A tryptophan, the only one in the chain, sits among acidic residues at one side of this binding site. Beside it runs a stretch of β-strands, with helices and loops completing the surface. The target is a HicB-like antitoxin domain-containing protein from Hyphomicrobiales, and the binder is an antibody Fv, numbered sequentially along each chain. Every structure and every effect on binding described here comes from computation, not experiment.

Target sequence: MNYAIALIHEENGSFGISFPDFPGCISTASTIDEVIAKGGQALALHVEGMMEDGKTLPHLRGVRELRADPEMADWFEDATVAAIGVDLPKRVVRINISIDQGLLERIDRTAKALGQSRSAFLADAAKLHIADN

Starting antibody: VH: QVQLVQSGAEVKKPGASVKVSCKASGYTFTKYNITWVRQAPGQGLEWMGWIYPKRDKTNYAQRLQGRVTMTTDTSTSTAYMELRSLRSDDTAVYYCARGHPFLGIQPNSPFGPWGQGTLVTVSS VL: DIQMTQSPSSLSASVGDRVTITCRASQSVYKVLNWYQQKPGKAPKLLISAADFLQSGVPSRFSGSGSGTDFTLTISSLQPDDFATYYCQQNYGGTSTFGQGTKLEIK

Predicted complex (target, then binder):
């Protein structure tokens, strides 16, 4: 479960919710309870639509990072800040690397002996190195 | 209550300029965008651009870029739209509108309330 | 720019009829779609924001639906005060575009 920062604004007895990291993901309701519920539903559908369209999901920024963004800072004025839960599908990211051919051959041989793909071997090795540092 | 009151009708010749004013009241002027929309006789609505008074930030429709200037005077809560090098197809009713209060300062807010409109006639 | 296409361009209907007006965007505008009513000589009036949120003071016979590229305004039982021109408007991405309008006339 990830959390996206939402901003809630009130005017004339109605509430709007927006998500700075998901431009266009908005909802409007008559009460704050309703707008939070509709906002969560809108966010889930918005993420689903982005995935169906093959779009890259954004980095979810925290309040501190968002307040530091000059384009977002004014948006916090008179806002109620909420953290809204969203399920972001786990995604494999394709990367390109340059590696010594001889090392790559050794990687492939070792991965095969362990019953792993090249990608699984490299990911496991990176996890171990990250954990030791 | 929120009100936007525009300046009166104008008649101009081709090549001239026009500056339409929009005086706002009933809210904190700097917290919302002012958007300008025009409507030629018998035609639909055409977005011209917006201005955000707090930061003096503007965004203009591409086909009007270079001919339009939007400004504000925060001491009088008044927005201005100036259109230069007028042509006969610039004849229209020009509206100002506030960005909708739910989203406030974002350009993706709905428009309202609107000013009463200002007819600008460009004829030789 | 995101183009907005309304259908139909004009419509004749009788009091009591159910009326449906559609709006299609050239690319997704998510739910950032508004509906306005305009009567001759008057500024547009906001009816619906965020595709489906009815504005205060707007009769409940008006409703909106849709997301992405396809949107609908429905008047469930047409009243004499509803004869006007209707516009959809996308406001996604910092610029705005209106549909060409739908003129609703008395049959």
């Amino acid at each position: 479960m990830n959390y996206a920062i939402a901003l809630i604004h009130e005017e004339n007895g109605s509430f709007g919710i927006s998500f700075p990291d998901f431009p266009g993901c908005i909802s409007t309701a008559s009460t704050i309870d309703e707008v939070i519920a509709k906002g969560g539903q809108a966010l889930a559908l918005h993420v689903e639509g982005m995935m169906e369209d093959g779009k890259t999901l954004p980095h979810l920024r925290g309040v501190r990072e968002l307040r530091a963004d000059p384009e977002m800072a004014d948006w916090f004025e008179d806002a109620t800040v909420a953290a809204i839960g969203v399920d972001l599908p786990k995604r494999v990211v394709r990367i390109n690397i340059s590696i010594d051919q001889g090392l790559l051959e050794r990687i492939d041989r070792t991965a095969k002996a362990l019953g792993q793909s090249r990608s699984a071997f490299l990911a496991d090795a990176a996890k171990l190195h990250i954990a030791d540092n | 209550q929120v009100q936007l009151v525009q300046s009166g009708a104008e008649v101009k010749k081709p090549g001239a300029s026009v500056k339409v004013s929009c005086k706002a009241s009933g809210y904190t002027f700097t917290k919302y965008n002012i958007t300008w929309v025009r409507q030629a006789p018998g035609q639909g609505l055409e977005w011209m651009g917006w201005i955000y008074p707090k930061r003096d930030k503007t965004n203009y429709a591409q086909r009007l870029q270079g001919r339009v200037t939007m400004t504000t005077d925060t001491s009088t809560s008044t927005a201005y739209m100036e259109l230069r090098s007028l042509r006969s197809d610039d004849t229209a009713v020009y509206y100002c509108a506030r960005g909708h209060p739910f989203l406030g300062i974002q350009p993706n807010s709905p428009f309202g309330p609107w000013g009463q409109g200002t007819l600008v006639t460009v004829s030789s | 720019d995101i183009q907005m296409t309304q259908s139909p361009s004009s419509l004749s209907a009788s009091v009591g009829d159910r009326v449906t007006i559609t709006c299609r965007a050239s690319q997704s505008v998510y739910k950032v779609l508004n509906w306005y009513q305009q009567k001759p000589g008057k500024a547009p009036k906001l009816l619906i924001s965020a595709a489906d949120f009815l504005q205060s003071g707007v009769p409940s016979r008006f409703s909106g639906s849709g997301s992405g590229t396809d949107f609908t305004l429905t008047i469930s039982s047409l009243q004499p005060d509803d004869f006007a021109t209707y516009y959809c408007q996308q406001n996604y991405g910092g610029t705005s575009t209106f549909g060409q309008g739908t003129k609703l006339e008395i049959k």

At the start, lysines and an arginine in heavy-chain CDR-H1 and CDR-H2 pair with the target's E71, D74, E77 and D78. CDR-H3 lies over the strands and reaches the tryptophan, W75, while the light chain meets the target around G24, I26 and H46. Each trial modifies the incumbent, the best design so far, and is judged against it.

Trial 1 is heavy-chain Q106M, at a CDR-H3 glutamine that rests against the target's W75. With Q106M, the binder is expected to bind about as tightly. Methionine keeps W75 and reaches H9, but the pose shifts and the added contact brings no net benefit. The starting design remains the incumbent.

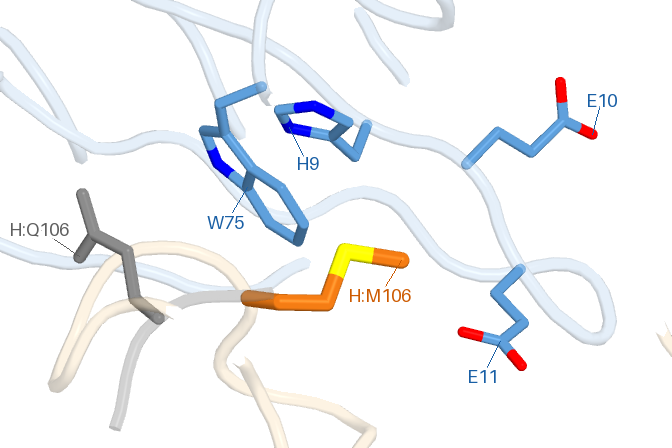
Heavy-chain Q106M near the target's H9, E11 and W75, with the old binder laid onto the new pose, the old side chain gray, the new one orange and target residues blue. Each close-up shows one of several predicted models, with close polar atoms joined by dashes; only those that persist from model to model count as bonds in the text.

Trial 2 combines heavy-chain R55N with light-chain Y30I/K31S. R55 forms a salt bridge with the target's D74, Y30 packs against H46 and hydrogen-bonds to K55, and K31 only grazes G24 and I26. In silico, the variant's affinity declines. Isoleucine lies against L45 and H46 and serine makes little contact, while asparagine finds no stable partner. The lost polar interactions may explain the decline, but no single substitution can be blamed.

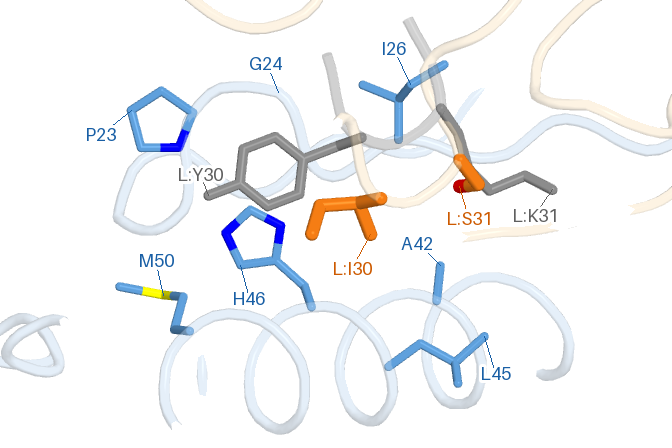
Light-chain Y30I/K31S near the target's G24, I26, A42, L45 and H46.

Trial 3 makes heavy-chain N33H in CDR-H1, where the asparagine has no lasting contact with the target. With the incumbent as the baseline, N33H leaves predicted affinity about level. Histidine packs against W75, but another ring beside the tryptophan apparently adds little.

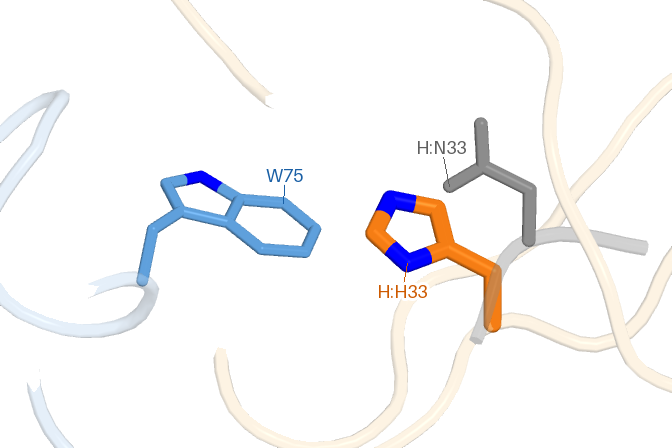
Heavy-chain N33H beside the target's W75.

Trial 4 tests heavy-chain R55Y, replacing the CDR-H2 arginine that pairs with the target's D74. The modelled consequence is weakened binding. Tyrosine packs against D74 and hydrogen-bonds to it, but has no charge, and the salt bridge from heavy-chain K57 to E71 also disappears. Together with trial 2, this suggests that the acidic patch favors a positive charge here.

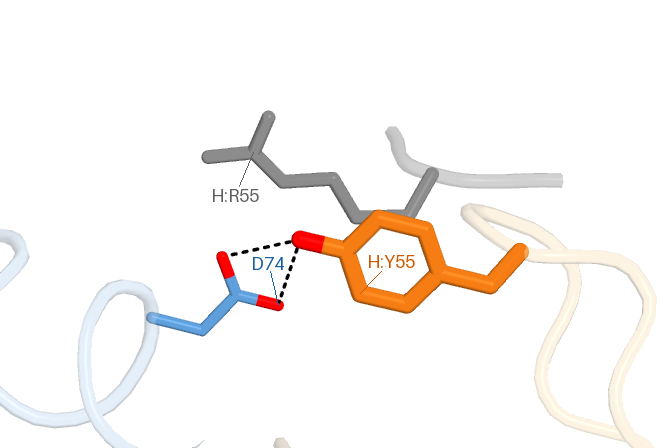
Heavy-chain R55Y beside the target's D74.

Trial 5 is light-chain Y30E, at the CDR-L1 tyrosine touching the target's H46 and K55. With Y30E, the binder is expected to hold on about as well as before. Glutamate gives up K55 but both packs against H46 and hydrogen-bonds to it, so the aromatic ring seems dispensable.

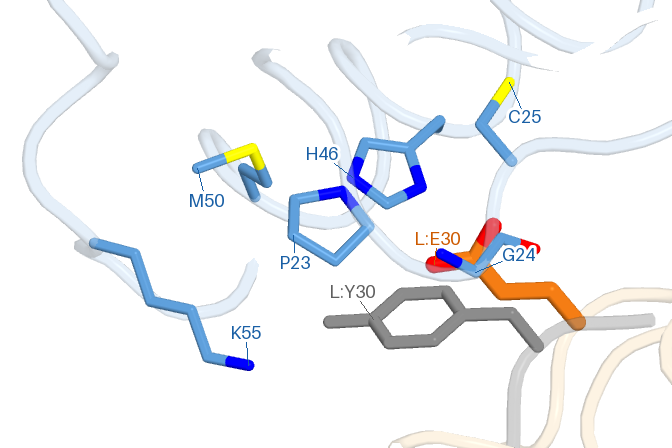
Light-chain Y30E near the target's H46, M50 and K55.

Trial 6 introduces heavy-chain P101L, where a CDR-H3 proline leans on the target's E11. In silico, the variant's affinity is on par with the incumbent's. Leucine makes the same contact, and extra hydrocarbon probably has little to offer a glutamate.

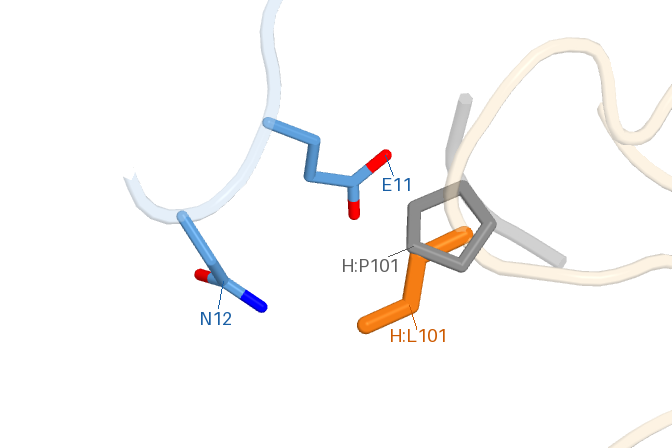
Heavy-chain P101L near the target's E11 and N12.

Trial 7 makes light-chain K31L, at the CDR-L1 lysine that brushes the target's G24 and I26. Against the incumbent, K31L raises predicted affinity. Leucine settles on A42 in a target helix, and heavy-chain F102 gains a backbone-to-backbone hydrogen bond with G16. A nonpolar side chain plausibly suits the alanine better than an unpaired charge does. This variant becomes the incumbent.

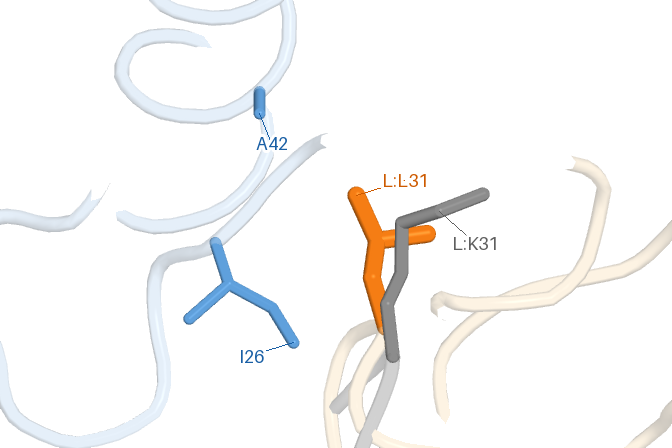
Light-chain K31L near the target's I26 and A42.

Trial 8 joins heavy-chain Y52N/K57R to light-chain S49H. Y52 packs against and hydrogen-bonds to the target's D74, K57 pairs with E71, and the framework residue S49 scarcely reaches T28. The computed consequence is roughly preserved binding. Arginine keeps the salt bridge and histidine packs against T28, while asparagine lets go of D74 and heavy-chain F102 loses G16. Gains and losses may cancel, and the incumbent stays.

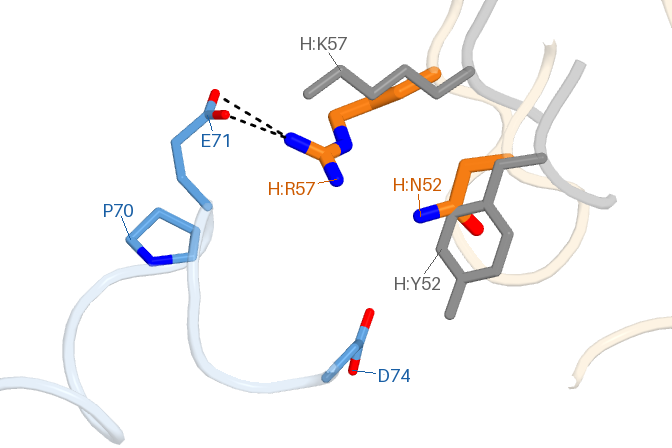
Heavy-chain Y52N/K57R near the target's P70, E71 and D74.

Trial 9 is heavy-chain F102I. This CDR-H3 phenylalanine lies against the target's G16 and T28, with its backbone bonded to that of G16. With F102I, the binder is expected to bind much more tightly. Isoleucine retains the backbone bond and T28, and also packs against E11, S14 and F15. Elsewhere in the loop, heavy-chain I105 and N108 gain hydrogen bonds to W75 and the G24 backbone, respectively. The smaller, β-branched side chain likely lets the loop seat better along the strand. F102I is carried forward.

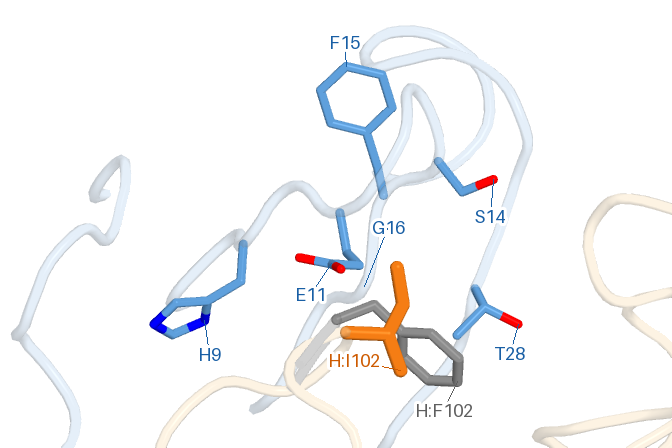
Heavy-chain F102I among the target's E11, S14, F15, G16 and T28.

Trial 10 tests light-chain V32W, at a CDR-L1 valine nestled against the target's G24 and I26. In silico, affinity falls far below the incumbent's. No reliable pose emerges, so the new contacts cannot be read. A reasonable guess is that the indole is too large for the space that valine fills.

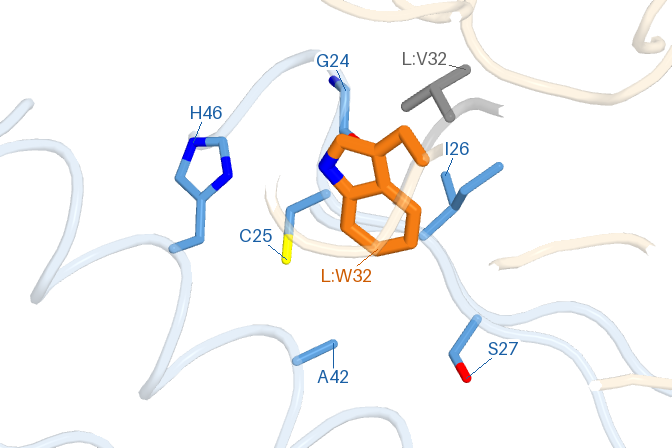
Light-chain V32W near the target's G24, C25, I26 and H46.

Trial 11 makes heavy-chain L103F/I105P/Q106N, all in CDR-H3. L103 touches the target's G16 and I26, I105 packs against D74 and E77 with a backbone hydrogen bond to W75, and Q106 touches W75 and hydrogen-bonds to S18. Relative to the incumbent, the set raises predicted affinity. Phenylalanine spreads over G16, I17, I26, S27 and T28, proline rests on D74 and W75, and asparagine stays on W75. Broader packing and a stiffer loop may outweigh the lost hydrogen bonds, including that from heavy-chain I102 to G16. The credit belongs to the group, which enters the incumbent together.

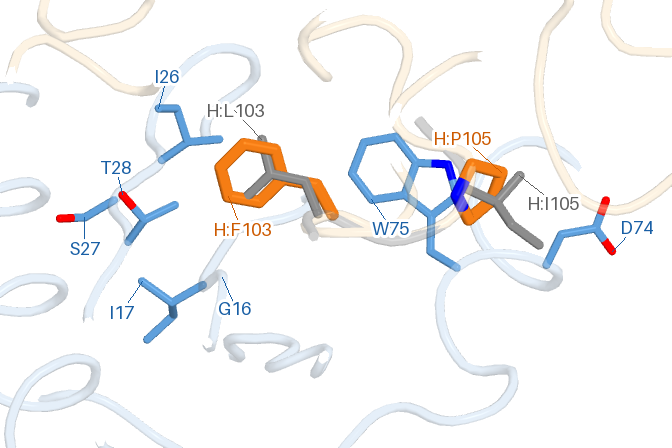
Heavy-chain L103F/I105P near the target's G16, I17, I26, S27, T28, D74 and W75.

Trial 12 is light-chain F53S, at a CDR-L2 ring covering the target's S14, T28, A29 and S30. The predicted consequence is essentially unchanged binding. Serine touches only T28 but hydrogen-bonds to it, and light-chain Y30 gains a bond to the target's D53. On this largely polar patch, hydrogen bonding may make up for lost packing. The incumbent keeps its phenylalanine.

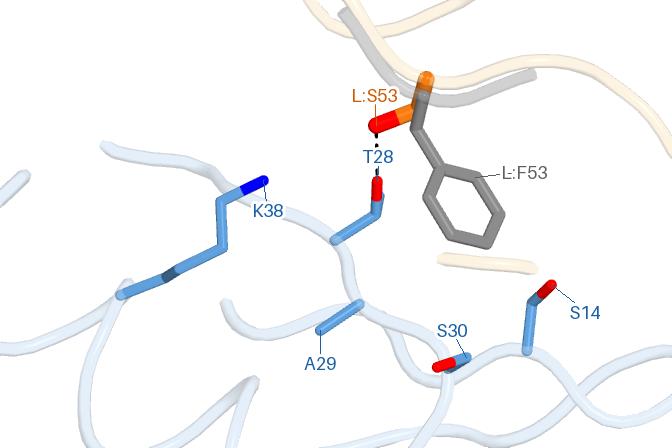
Light-chain F53S near the target's S14, T28, A29 and S30.

Trial 13 takes heavy-chain Y52N alone, removing the tyrosine that packs against and bonds to the target's D74. With Y52N, the binder is expected to bind about as tightly. Asparagine again has no steady contact and heavy-chain K54 loses its salt bridge to D74, while heavy-chain R55 gains a bond to the P70 backbone. As trial 8 also suggests, the tyrosine seems replaceable.

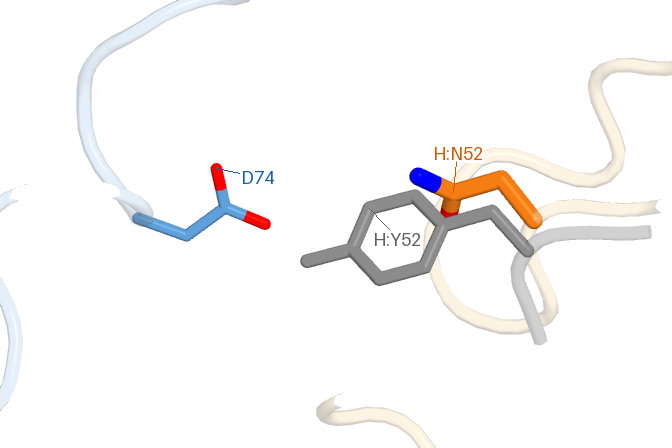
Heavy-chain Y52N near the target's D74.

Trial 14 returns to heavy-chain P101L, with the proline still against the target's E11 but the rest of CDR-H3 now altered. In silico, the variant's affinity declines. Leucine bonds to E11 through its backbone, and heavy-chain H100 loses its packing there, though salt bridges form elsewhere. These contacts do not readily explain the drop. Since the same substitution is neutral in trial 6, the remodelled loop may depend more on proline's rigidity.

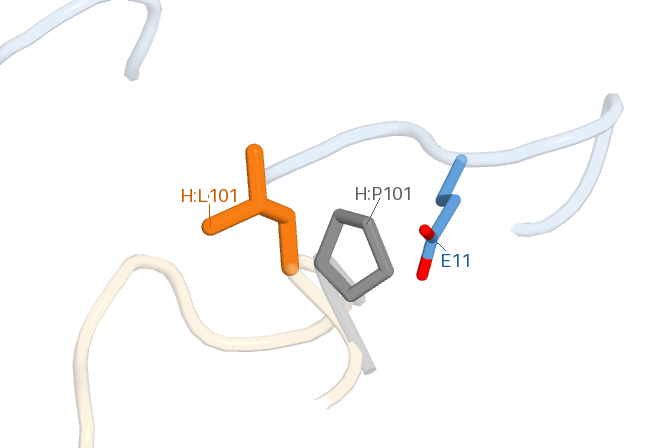
Heavy-chain P101L beside the target's E11.

Trial 15 combines heavy-chain I102F/F103L, restoring both starting residues, with light-chain V32T. I102 lies along the target's S14, F15 and G16, F103 spans G16, I17 and I26 through T28, and V32 touches G24 and I26. With the incumbent as the baseline, the combination lowers predicted affinity. F102 regains the backbone bond to G16, but L103 reaches only G16 and I26, while threonine keeps valine's contacts. Poorer packing on the strands would fit trials 9 and 11, although a cost from threonine's polarity cannot be excluded.

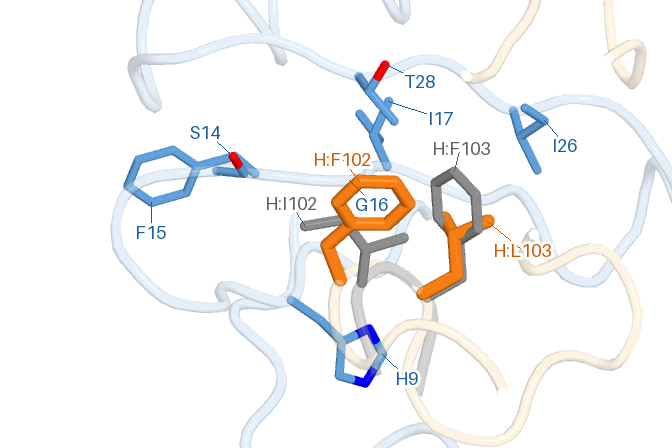
Heavy-chain I102F/F103L near the target's S14, F15, G16, I17, I26 and T28.

Trial 16 is heavy-chain F103G, at the ring lying across the target's G16, I17, I26, S27 and T28. The modelled consequence is greatly weakened binding. Glycine merely skims H9, and heavy-chain I102 loses its packing against G16. Removing the side chain probably leaves a gap over the strands and loosens the loop.

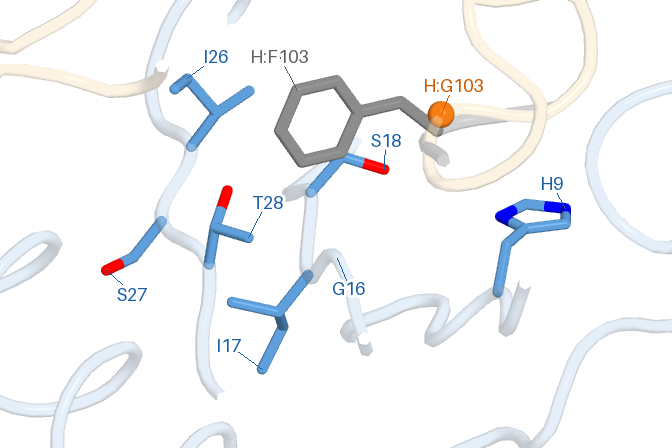
Heavy-chain F103G near the target's H9, G16, I17, I26, S27 and T28.

The best design overall is the one from trial 11, carrying heavy-chain F102I/L103F/I105P/Q106N and light-chain K31L. Its interface is modelled with confidence, and it is predicted to bind far more tightly than the starting antibody.

Final antibody: VH: QVQLVQSGAEVKKPGASVKVSCKASGYTFTKYNITWVRQAPGQGLEWMGWIYPKRDKTNYAQRLQGRVTMTTDTSTSTAYMELRSLRSDDTAVYYCARGHPIFGPNPNSPFGPWGQGTLVTVSS VL: DIQMTQSPSSLSASVGDRVTITCRASQSVYLVLNWYQQKPGKAPKLLISAADFLQSGVPSRFSGSGSGTDFTLTISSLQPDDFATYYCQQNYGGTSTFGQGTKLEIK

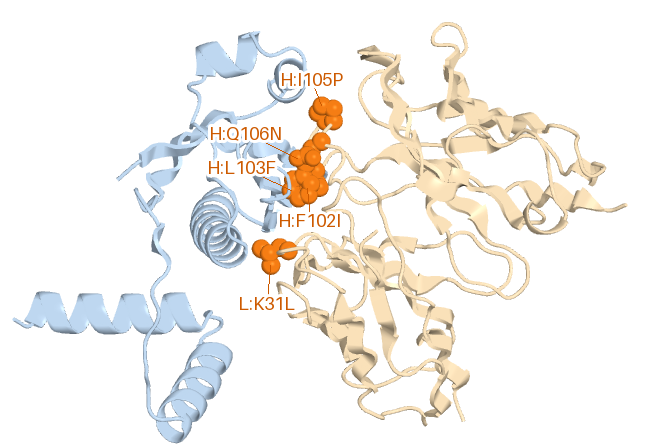
The final complex, with the target pale blue, the binder pale orange and the side chains that differ from the start as orange spheres.

The predictions favor a binder that fits nonpolar side chains closely against the target's strands. The core is heavy-chain 102, with a compact, branched isoleucine along S14 to G16, and heavy-chain 103, with a broad ring across G16, I17 and I26 to T28. Around this pair they favor proline at heavy-chain 101, and heavy-chain P105 and N106 against W75, though these last two are supported only as part of a group. In the light chain, leucine at 31 suits the target's A42, and a small valine at 32 suits G24 and I26. The acidic patch calls for positive charge, most clearly at heavy-chain 55, opposite D74.

Heavy-chain 52 and light-chain 30 and 53 appear tolerant, and extra contacts near W75 do not help by themselves. The predictions argue against emptying heavy-chain 103, crowding light-chain 32, removing the charge at heavy-chain 55, or assuming that a substitution stays harmless once its loop has changed.